Reshaping a nanobody against a PilZ domain protein

The target is a PilZ domain-containing protein from Alphaproteobacteria: MAGGAQLSVTDMRRSTRHPVDYPVIGEHRDRGDLRLHVCNISAHGFMVDEVPELARGDRVIIRLPIVGRIEAYCIWTTDDRAGFQFERIIRVDQFEDMIRELQPNPRLRRRS

The starting binder is a nanobody of 122 residues: QVQLQESGGGLVQAGGSLRLSCAASGSLGSLHINGWYRQAPGKEREFVATIDTDGDTVYADSVKGRFTISRDNAKNTVYLQMNSLKPEDTAVYYCAVIVFSDAGYRDSTEYWGQGTQVTVSS

Structure prediction before any mutation:
Amino acid sequence: MAGGAQLSVTDMRRSTRHPVDYPVIGEHRDRGDLRLHVCNISAHGFMVDEVPELARGDRVIIRLPIVGRIEAYCIWTTDDRAGFQFERIIRVDQFEDMIRELQPNPRLRRRS
Amino acid sequence: QVQLQESGGGLVQAGGSLRLSCAASGSLGSLHINGWYRQAPGKEREFVATIDTDGDTVYADSVKGRFTISRDNAKNTVYLQMNSLKPEDTAVYYCAVIVFSDAGYRDSTEYWGQGTQVTVSS
Repeated sequence: MAGGAQLSVTDMRRSTRHPVDYPVIGEHRDRGDLRLHVCNISAHGFMVDEVPELARGDRVIIRLPIVGRIEAYCIWTTDDRAGFQFERIIRVDQFEDMIRELQPNPRLRRRS
Repeated sequence: QVQLQESGGGLVQAGGSLRLSCAASGSLGSLHINGWYRQAPGKEREFVATIDTDGDTVYADSVKGRFTISRDNAKNTVYLQMNSLKPEDTAVYYCAVIVFSDAGYRDSTEYWGQGTQVTVSS
């Protein structure tokens, strides 16, 4: 893996994206509450796939399990998707707990 | 694979200015978003600014009006011009890039630099 061995955060590649099915209310300054559907999430941000008419620079506050209320900035849009970056990176321990709450049928392994 | 290298950090008096650089090696592809984050001691790493391939920018409220992100495509380098610096801006500054496949933003990889220290003295 040429060059990749020098990245200090290299393990945050595609494998750190977590598919989720999370409908949430996004509080928007000008448009009031927006119904959003978060379809994947990382410690840095999330993507929505049911979002009409968002623009780059738009800000929403959403509520996440464990993390609570967090603000995010829209950094890209397409006709039917938008990407957001959180105002801060979610701590690893909180992120792991949050993902456990957000993913359907957590993949817990019981030991007998 | 993408490698990012920050430079331009240092010690500066309050009210001063610094310009950070983030040089990328490797291919970023046609669709990517460059950004800057920072982490002060004892605090979480926080968003500062992004710039997309069209040159459109987003800033955190805490830096809006004082910081400017820009890109030089010929040098494959992103800059953060930091003006009117305050002691609260003291942090390690990290550059990052989100690289997307051409398939409509559905698949992405995030790369991070090692960080550069900015210290603002009062």

The site is largely a surface of strands, including the target's Y73, I75, W76 and Q85, bordered by loops carrying H44, I89 and several arginines. The nanobody meets it with its framework and all three binding loops, CDR1 to CDR3. Numbering runs sequentially along each chain, not by an antibody scheme. Every structure and binding effect here is a computed estimate, and none has been measured. Each variant is made from the best design so far and compared with it.

Does the variant with Y59→R and F100→D bind more tightly or more loosely than the starting design? More loosely, by prediction. The binder's F100, in CDR3, rests against the target's W76, while its Y59, in CDR2, only grazes the target's Y73. The variant has no reliable pose, so its contacts are unknown. A charged aspartate is probably a poor substitute for a ring beside tryptophan, but either replacement could be responsible.

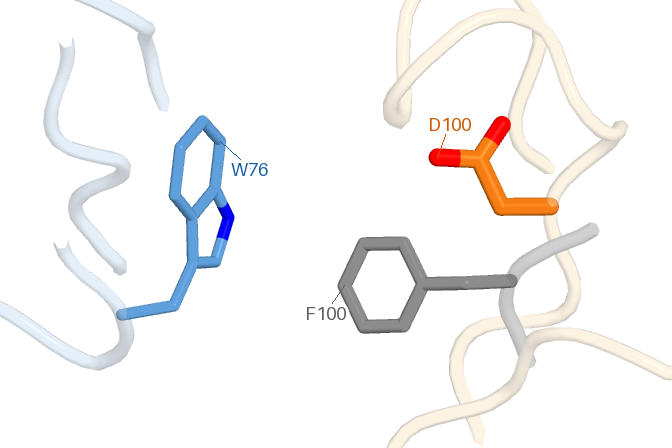
F100→D beside the target's W76, with the old side chain in gray, the new one in orange and target residues in blue. Throughout, dashed lines are the polar contacts of just the one model drawn; some don't hold up in repeat predictions, and the text doesn't count them.

Briefly, what does F100→M alone do to binding? It is predicted to impair it. Methionine keeps this CDR3 position hydrophobic, but the complex can no longer be placed with confidence. The inference is that a flexible chain does not fully replace a flat ring against the target's W76.

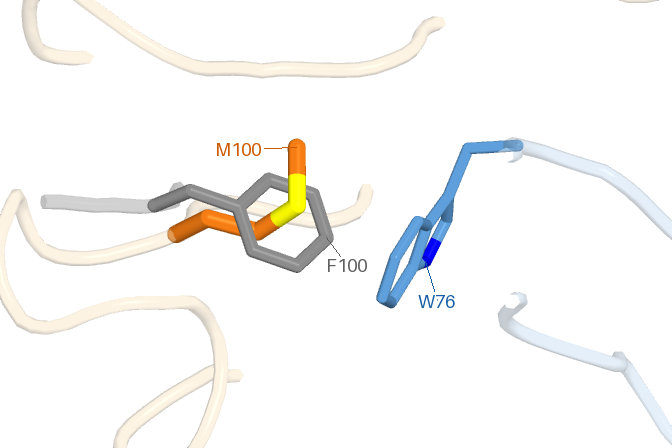
F100→M and the target's W76.

What verdict describes the expected effect of F100→L with R106→Y? Decline. Leucine removes the binder's ring from the target's W76, while tyrosine removes a CDR3 positive charge that sits near the target's R81. Easing that repulsion is chemically reasonable, but any benefit is hidden in the pair, and no dependable pose emerges to separate the two.

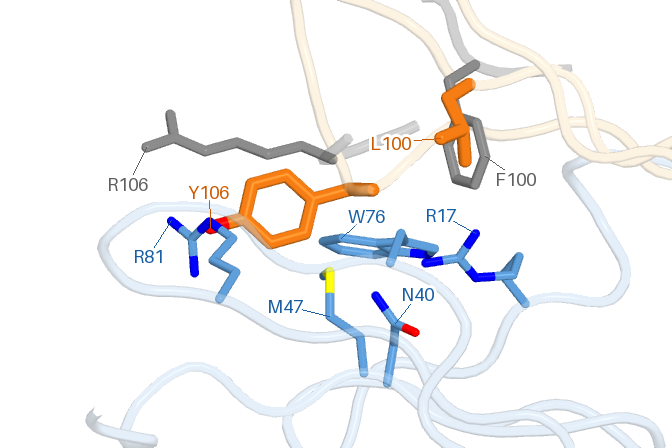
R106→Y and F100→L laid onto the earlier design's pose, with target residues including R17, W76 and R81.

After E110→M, does binding go down? No, it is predicted to rise greatly, and this variant becomes the best design so far. The binder's E110, in CDR3, both hydrogen-bonds to the target's H44 and lies against it. Methionine gives up the bond and keeps the packing. The pose also shifts, and the binder's framework W112 loses its contact with that histidine. This spot may prefer a nonpolar neighbor to a partly buried charge, though the shift means the gain need not be local. M110 is carried forward.

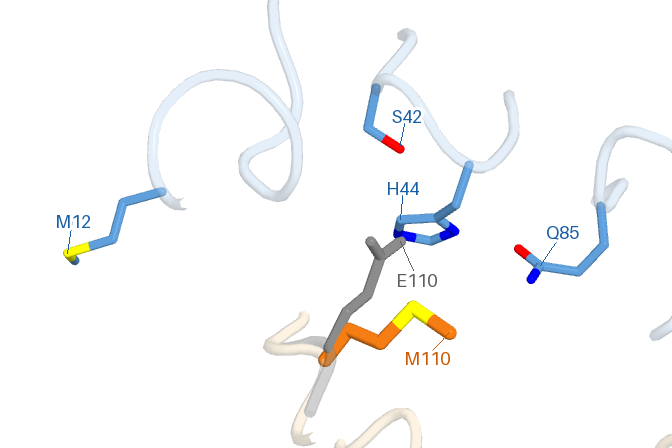
E110→M with the target's M12, S42, H44 and Q85.

Is the variant with T50→I and S108→L at least as good as the best design so far? No, its predicted binding falls far short. The binder's T50, in CDR2, sits against the target's I75, and S108, in CDR3, hydrogen-bonds to the target's R17 in the starting complex. Both replacements trade a small hydroxyl-bearing side chain for a larger hydrophobic one. Crowding or lost hydrogen bonding could be the cost, but there is no trustworthy pose to check.

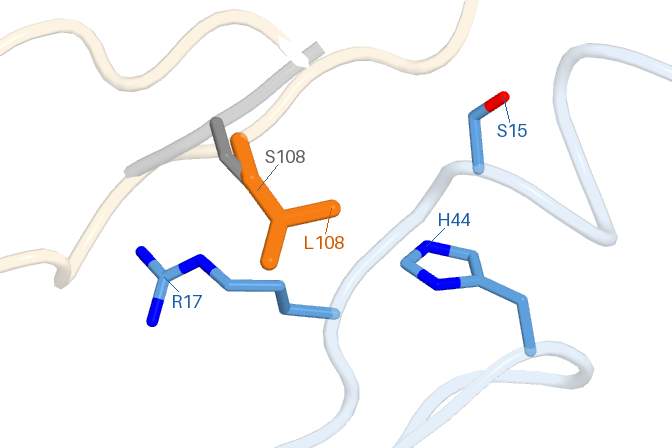
S108→L with the target's S15, R17 and H44.

Does Y105→L tighten or loosen binding? It loosens it a great deal in the model. The binder's Y105, in CDR3, lies against the target's W76 and T78, and leucine still touches both, so the contacts do not explain the loss. Perhaps a short, branched side chain covers this surface less well than a longer one with a flat, polar end.

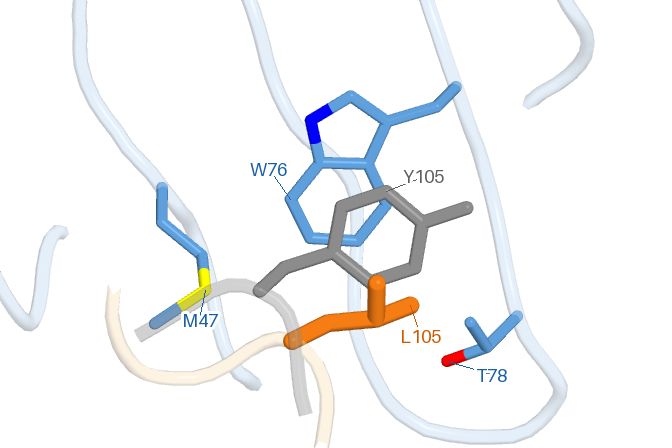
Y105→L with the target's M47, W76 and T78.

In short, how does F100→M fare now that M110 is present? It again impairs predicted binding. This time there is a pose to inspect: methionine reaches the target's W76 as phenylalanine does, and the binder's I98 gains contact with the target's Q85. The same result in two backgrounds suggests that the ring offers something, probably shape and rigidity, beyond simply touching the tryptophan.

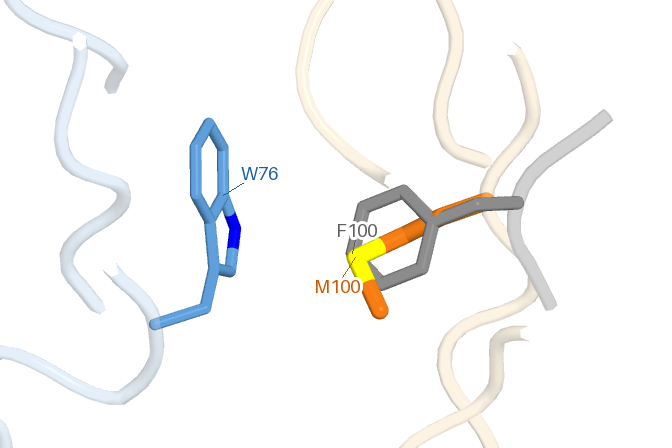
F100→M next to the target's W76.

What is the computed effect of I33→L with D52→G? Decline, and a steep one. The binder's I33, in CDR1, spans the target's I75 and W76, whereas leucine reaches only I75. Glycine removes the salt bridge from the binder's D52, in CDR2, to the target's R56. The binder's D54 picks up a bridge to that arginine, and its R106 no longer sits near the target's R81, but these changes evidently do not compensate. Either lost contact could matter.

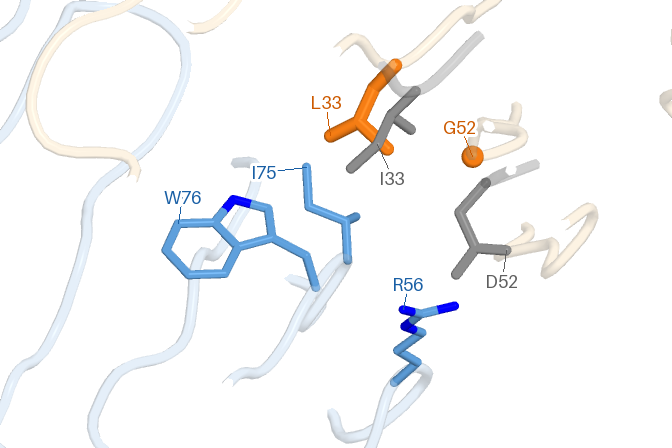
I33→L and D52→G with the target's R56, I75 and W76.

Does binding drop with V58→Y and Y59→M? Yes, it is predicted to drop sharply. The binder's V58, in CDR2, nestles among the target's R56, G57, Y73 and I75, while neighboring Y59 hardly reaches the target. The variant cannot be reliably positioned. Tyrosine may be too large for the valine's niche, although the second replacement prevents a firm attribution.

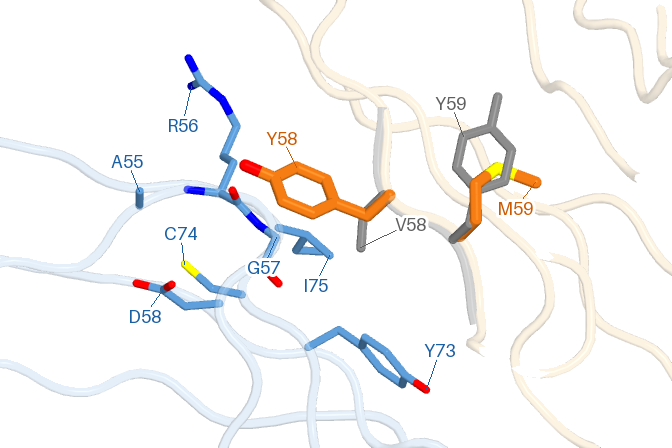
V58→Y and Y59→M laid onto the earlier design's pose, with target residues including R56, G57, Y73 and I75.

Can V58→Y with D107→N match the best design so far? No, it is expected to bind far less well, and again the pose is uncertain. The binder's D107, in CDR3, has no lasting contact with the target, and asparagine is close to it in size. With two different partners giving the same result, crowding by tyrosine at binder position 58 is the simplest inference, though it is not tested alone.

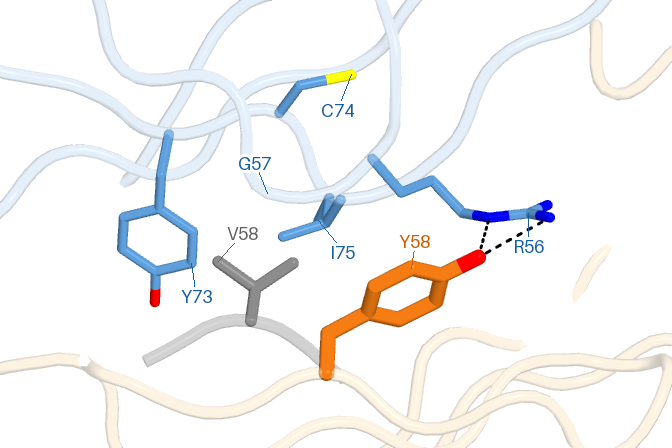
V58→Y with the target's R56, G57, Y73, C74 and I75.

Is the grip tighter or looser with T50→K and Y105→W? Much looser, the prediction says, with no settled pose. Lysine puts a long, charged chain where the binder's threonine meets the target's hydrophobic I75. Tryptophan enlarges the binder's ring beside the target's W76 and T78. Both could strain the fit. Both variants that enlarge T50 fare badly, but each carries another replacement.

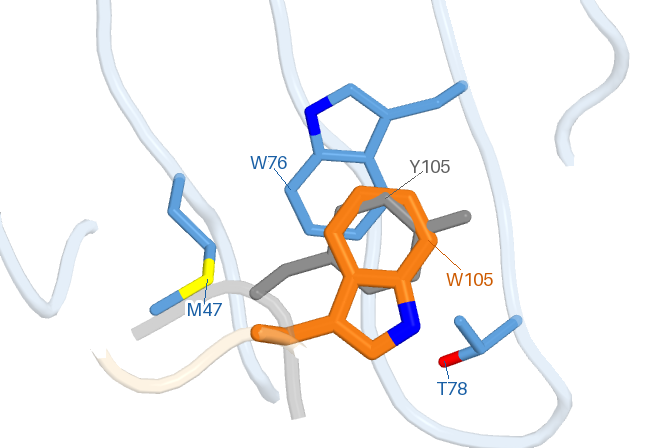
Y105→W laid onto the earlier design's pose, with the target's M47, W76 and T78.

Briefly, what do F100→P and G104→Y do? They severely impair modelled binding. Proline loses the binder's contact with the target's W76. G104, also in CDR3, skims the target's M47 and R81, and tyrosine there merely skims M47 and W76. The binder's D61 loses its hydrogen bond to the backbone of the target's Y73, while the binder's D54 and I98 gain contacts with the target's R56 and Q85, respectively. Adding a proline and removing a glycine may also distort the loop.

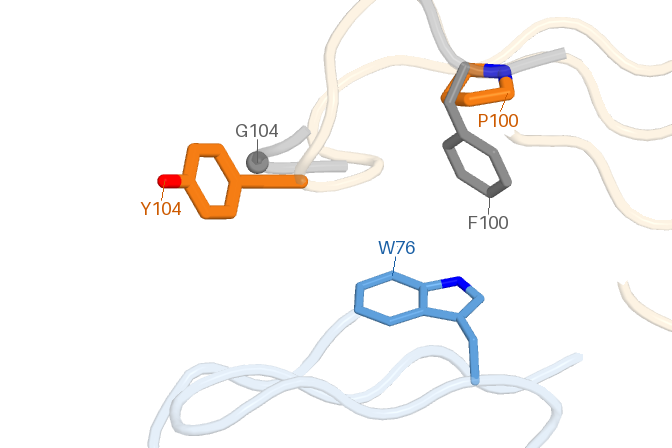
G104→Y and F100→P with the target's W76.

What verdict sums up the prediction for I33→L with D107→T? Decline, by a wide margin. At binder position 107, neither aspartate nor threonine holds a steady contact with the target. Leucine at 33 once more keeps the target's I75 and loses W76. That repeated loss suggests isoleucine's branching suits this spot, though an effect of threonine on the CDR3 loop cannot be excluded.

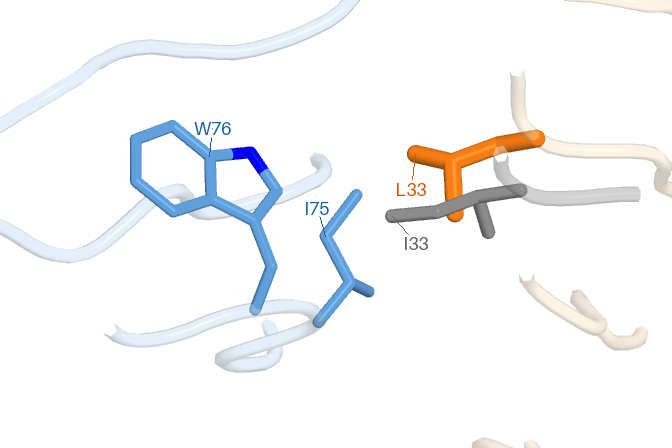
I33→L with the target's I75 and W76.

Does I33→S on its own lower binding? Yes, predicted binding falls a long way, and no convincing pose remains. Serine is small and polar, so it presumably cannot cover the target's I75 and W76 as isoleucine does. As a lone replacement, it shows directly that the prediction depends on this CDR1 position.

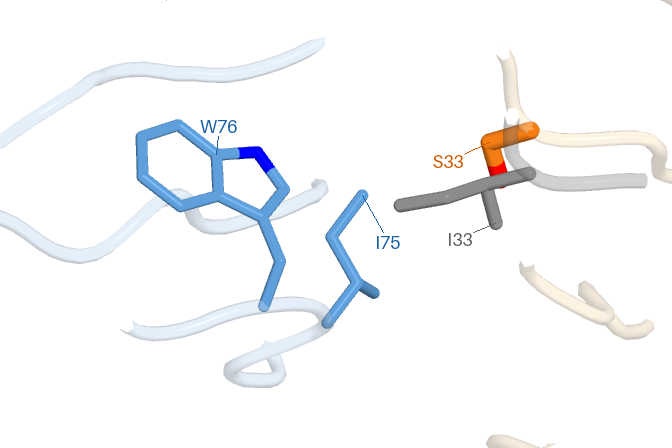
I33→S with the target's I75 and W76.

Does the variant with Y59→N and I98→V hold level with the best design so far? No, it is computed to fall well below it. Asparagine at binder position 59 brushes the target's Y73, as tyrosine does. The binder's I98, in CDR3, lightly touches the target's H44, I75 and Q85, and the shorter valine loses I75. Such small contact changes hardly explain so large a drop; these residues may instead help support the binder's own loops.

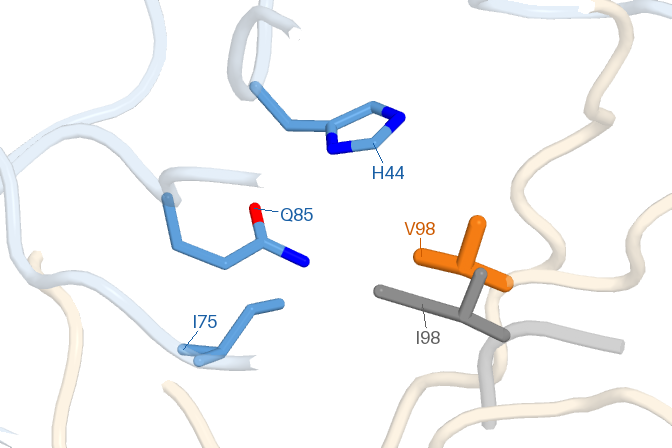
I98→V with the target's H44, I75 and Q85.

With H32→Y and N34→T, is binding tighter or looser? Tighter, by prediction, and this becomes the best design so far. Neither CDR1 position makes a steady target contact before or after. The visible change is elsewhere, where the binder's I98 settles against the target's Q85, but that contact also appears in variants that lose ground. Because the replacements flank the binder's I33, they may help position it. Neither can be credited alone, and both are carried forward.

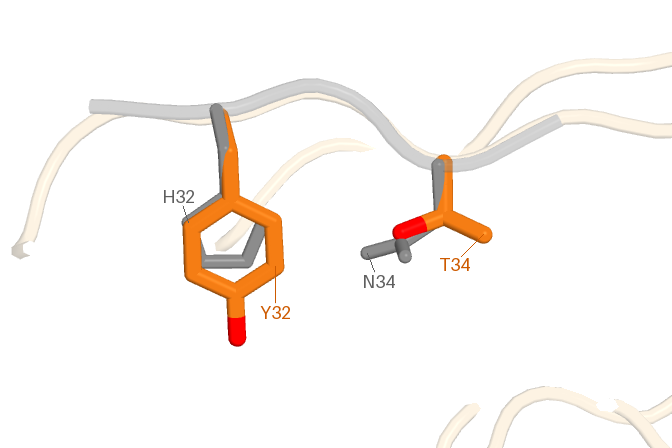
H32→Y and N34→T, with no target residue close enough to be drawn.

In brief, how do D52→F and F100→I affect binding? They are predicted to weaken it greatly, leaving the pose unresolved. Phenylalanine at binder position 52 cannot form the aspartate's salt bridge with the target's R56, and isoleucine at 100 removes the ring that meets the target's W76. Two established contacts change at once, so the cost cannot be divided between them.

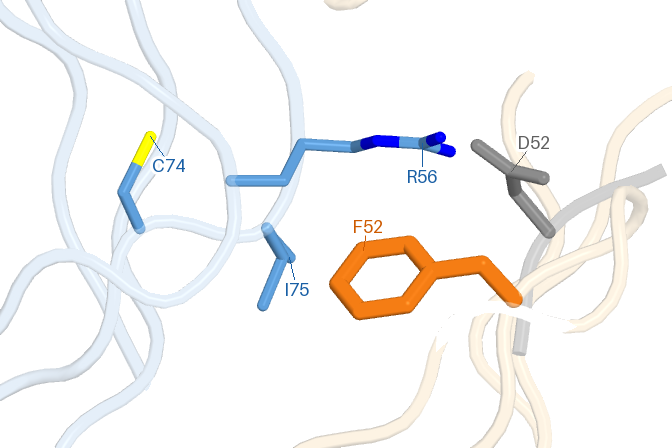
D52→F with the target's R56, C74 and I75.

What is the forecast for D56→S with Y105→R? Improvement, and both replacements are kept. In CDR2, serine exchanges the aspartate's salt bridge to the target's R56 for a hydrogen bond and still lies against that arginine. The binder's D54 now forms a bridge to it. Arginine at binder position 105 keeps contact with the target's W76, loses T78 and brings a like charge near the target's R56. Its flat, charged end may suit the tryptophan ring well enough to offset that repulsion.

Elsewhere, the binder's F47 gains contact with the target's I75, its D61 is no longer close to the like-charged target E71, and its I98 loses its packing on the target's Q85. The gain belongs to the pair, since neither replacement is tried alone.

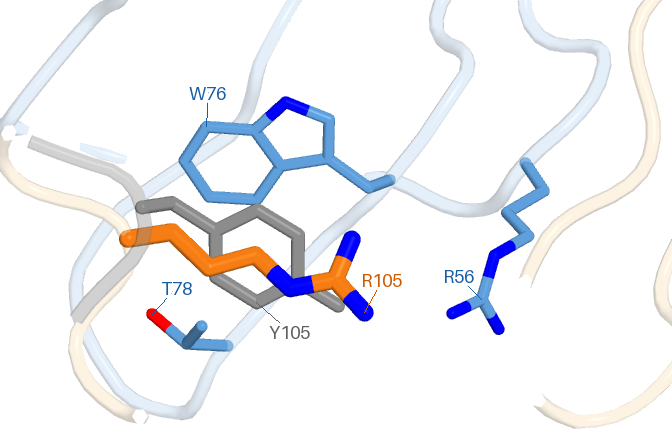
Y105→R with the target's R56, W76 and T78.

Which design is best overall? The one combining H32→Y, N34→T, D56→S, Y105→R and E110→M. It is predicted to bind far better than the start, and its interface is modelled with confidence.

Its sequence is: QVQLQESGGGLVQAGGSLRLSCAASGSLGSLYITGWYRQAPGKEREFVATIDTDGSTVYADSVKGRFTISRDNAKNTVYLQMNSLKPEDTAVYYCAVIVFSDAGRRDSTMYWGQGTQVTVSS

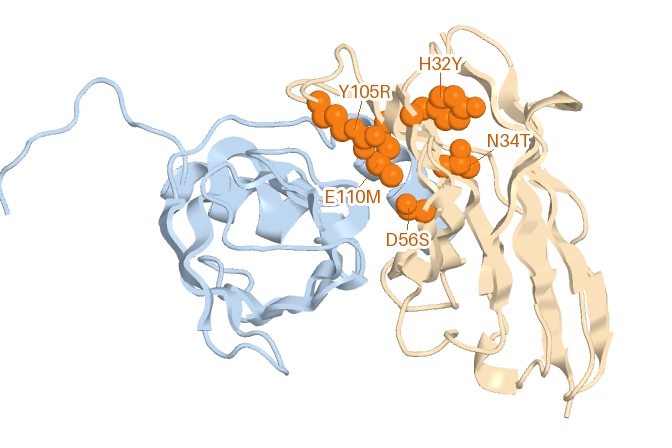
The whole final complex, with the target in pale blue, the binder in pale orange and side chains that differ from the start as orange spheres.

What does this target want from a binder? The predictions favor closely fitted cover over the target's I75 and W76, with isoleucine at binder position 33, phenylalanine at 100 and compact side chains at 50 and 58. At binder position 105, tyrosine serves better than leucine, and arginine works in company with S56. Against the target's H44 they favor methionine over glutamate at 110, the largest gain from any step. Around the target's R56, the favored arrangement is the binder's D52 and D54 with a neutral hydrogen-bonding serine at 56. Away from the contact surface, the binder's Y32 and T34 are favored as a pair.

The framework supplies further modelled contacts, whose importance is untested. The binder's R45 and F47 pair backbone to backbone with the target's I89 and E87, its Y37 hydrogen-bonds to the target's Q85, and its D61 forms a salt bridge with the target's R59.

The predictions argue against shrinking the binder's I33 or giving up the ring at 100. Less certainly, because those replacements come in pairs, they argue against leucine at 33, bulk at 50 or 58, and removing the acid at 52. Even a similar hydrophobic side chain that touches the same target residues can lower predicted binding.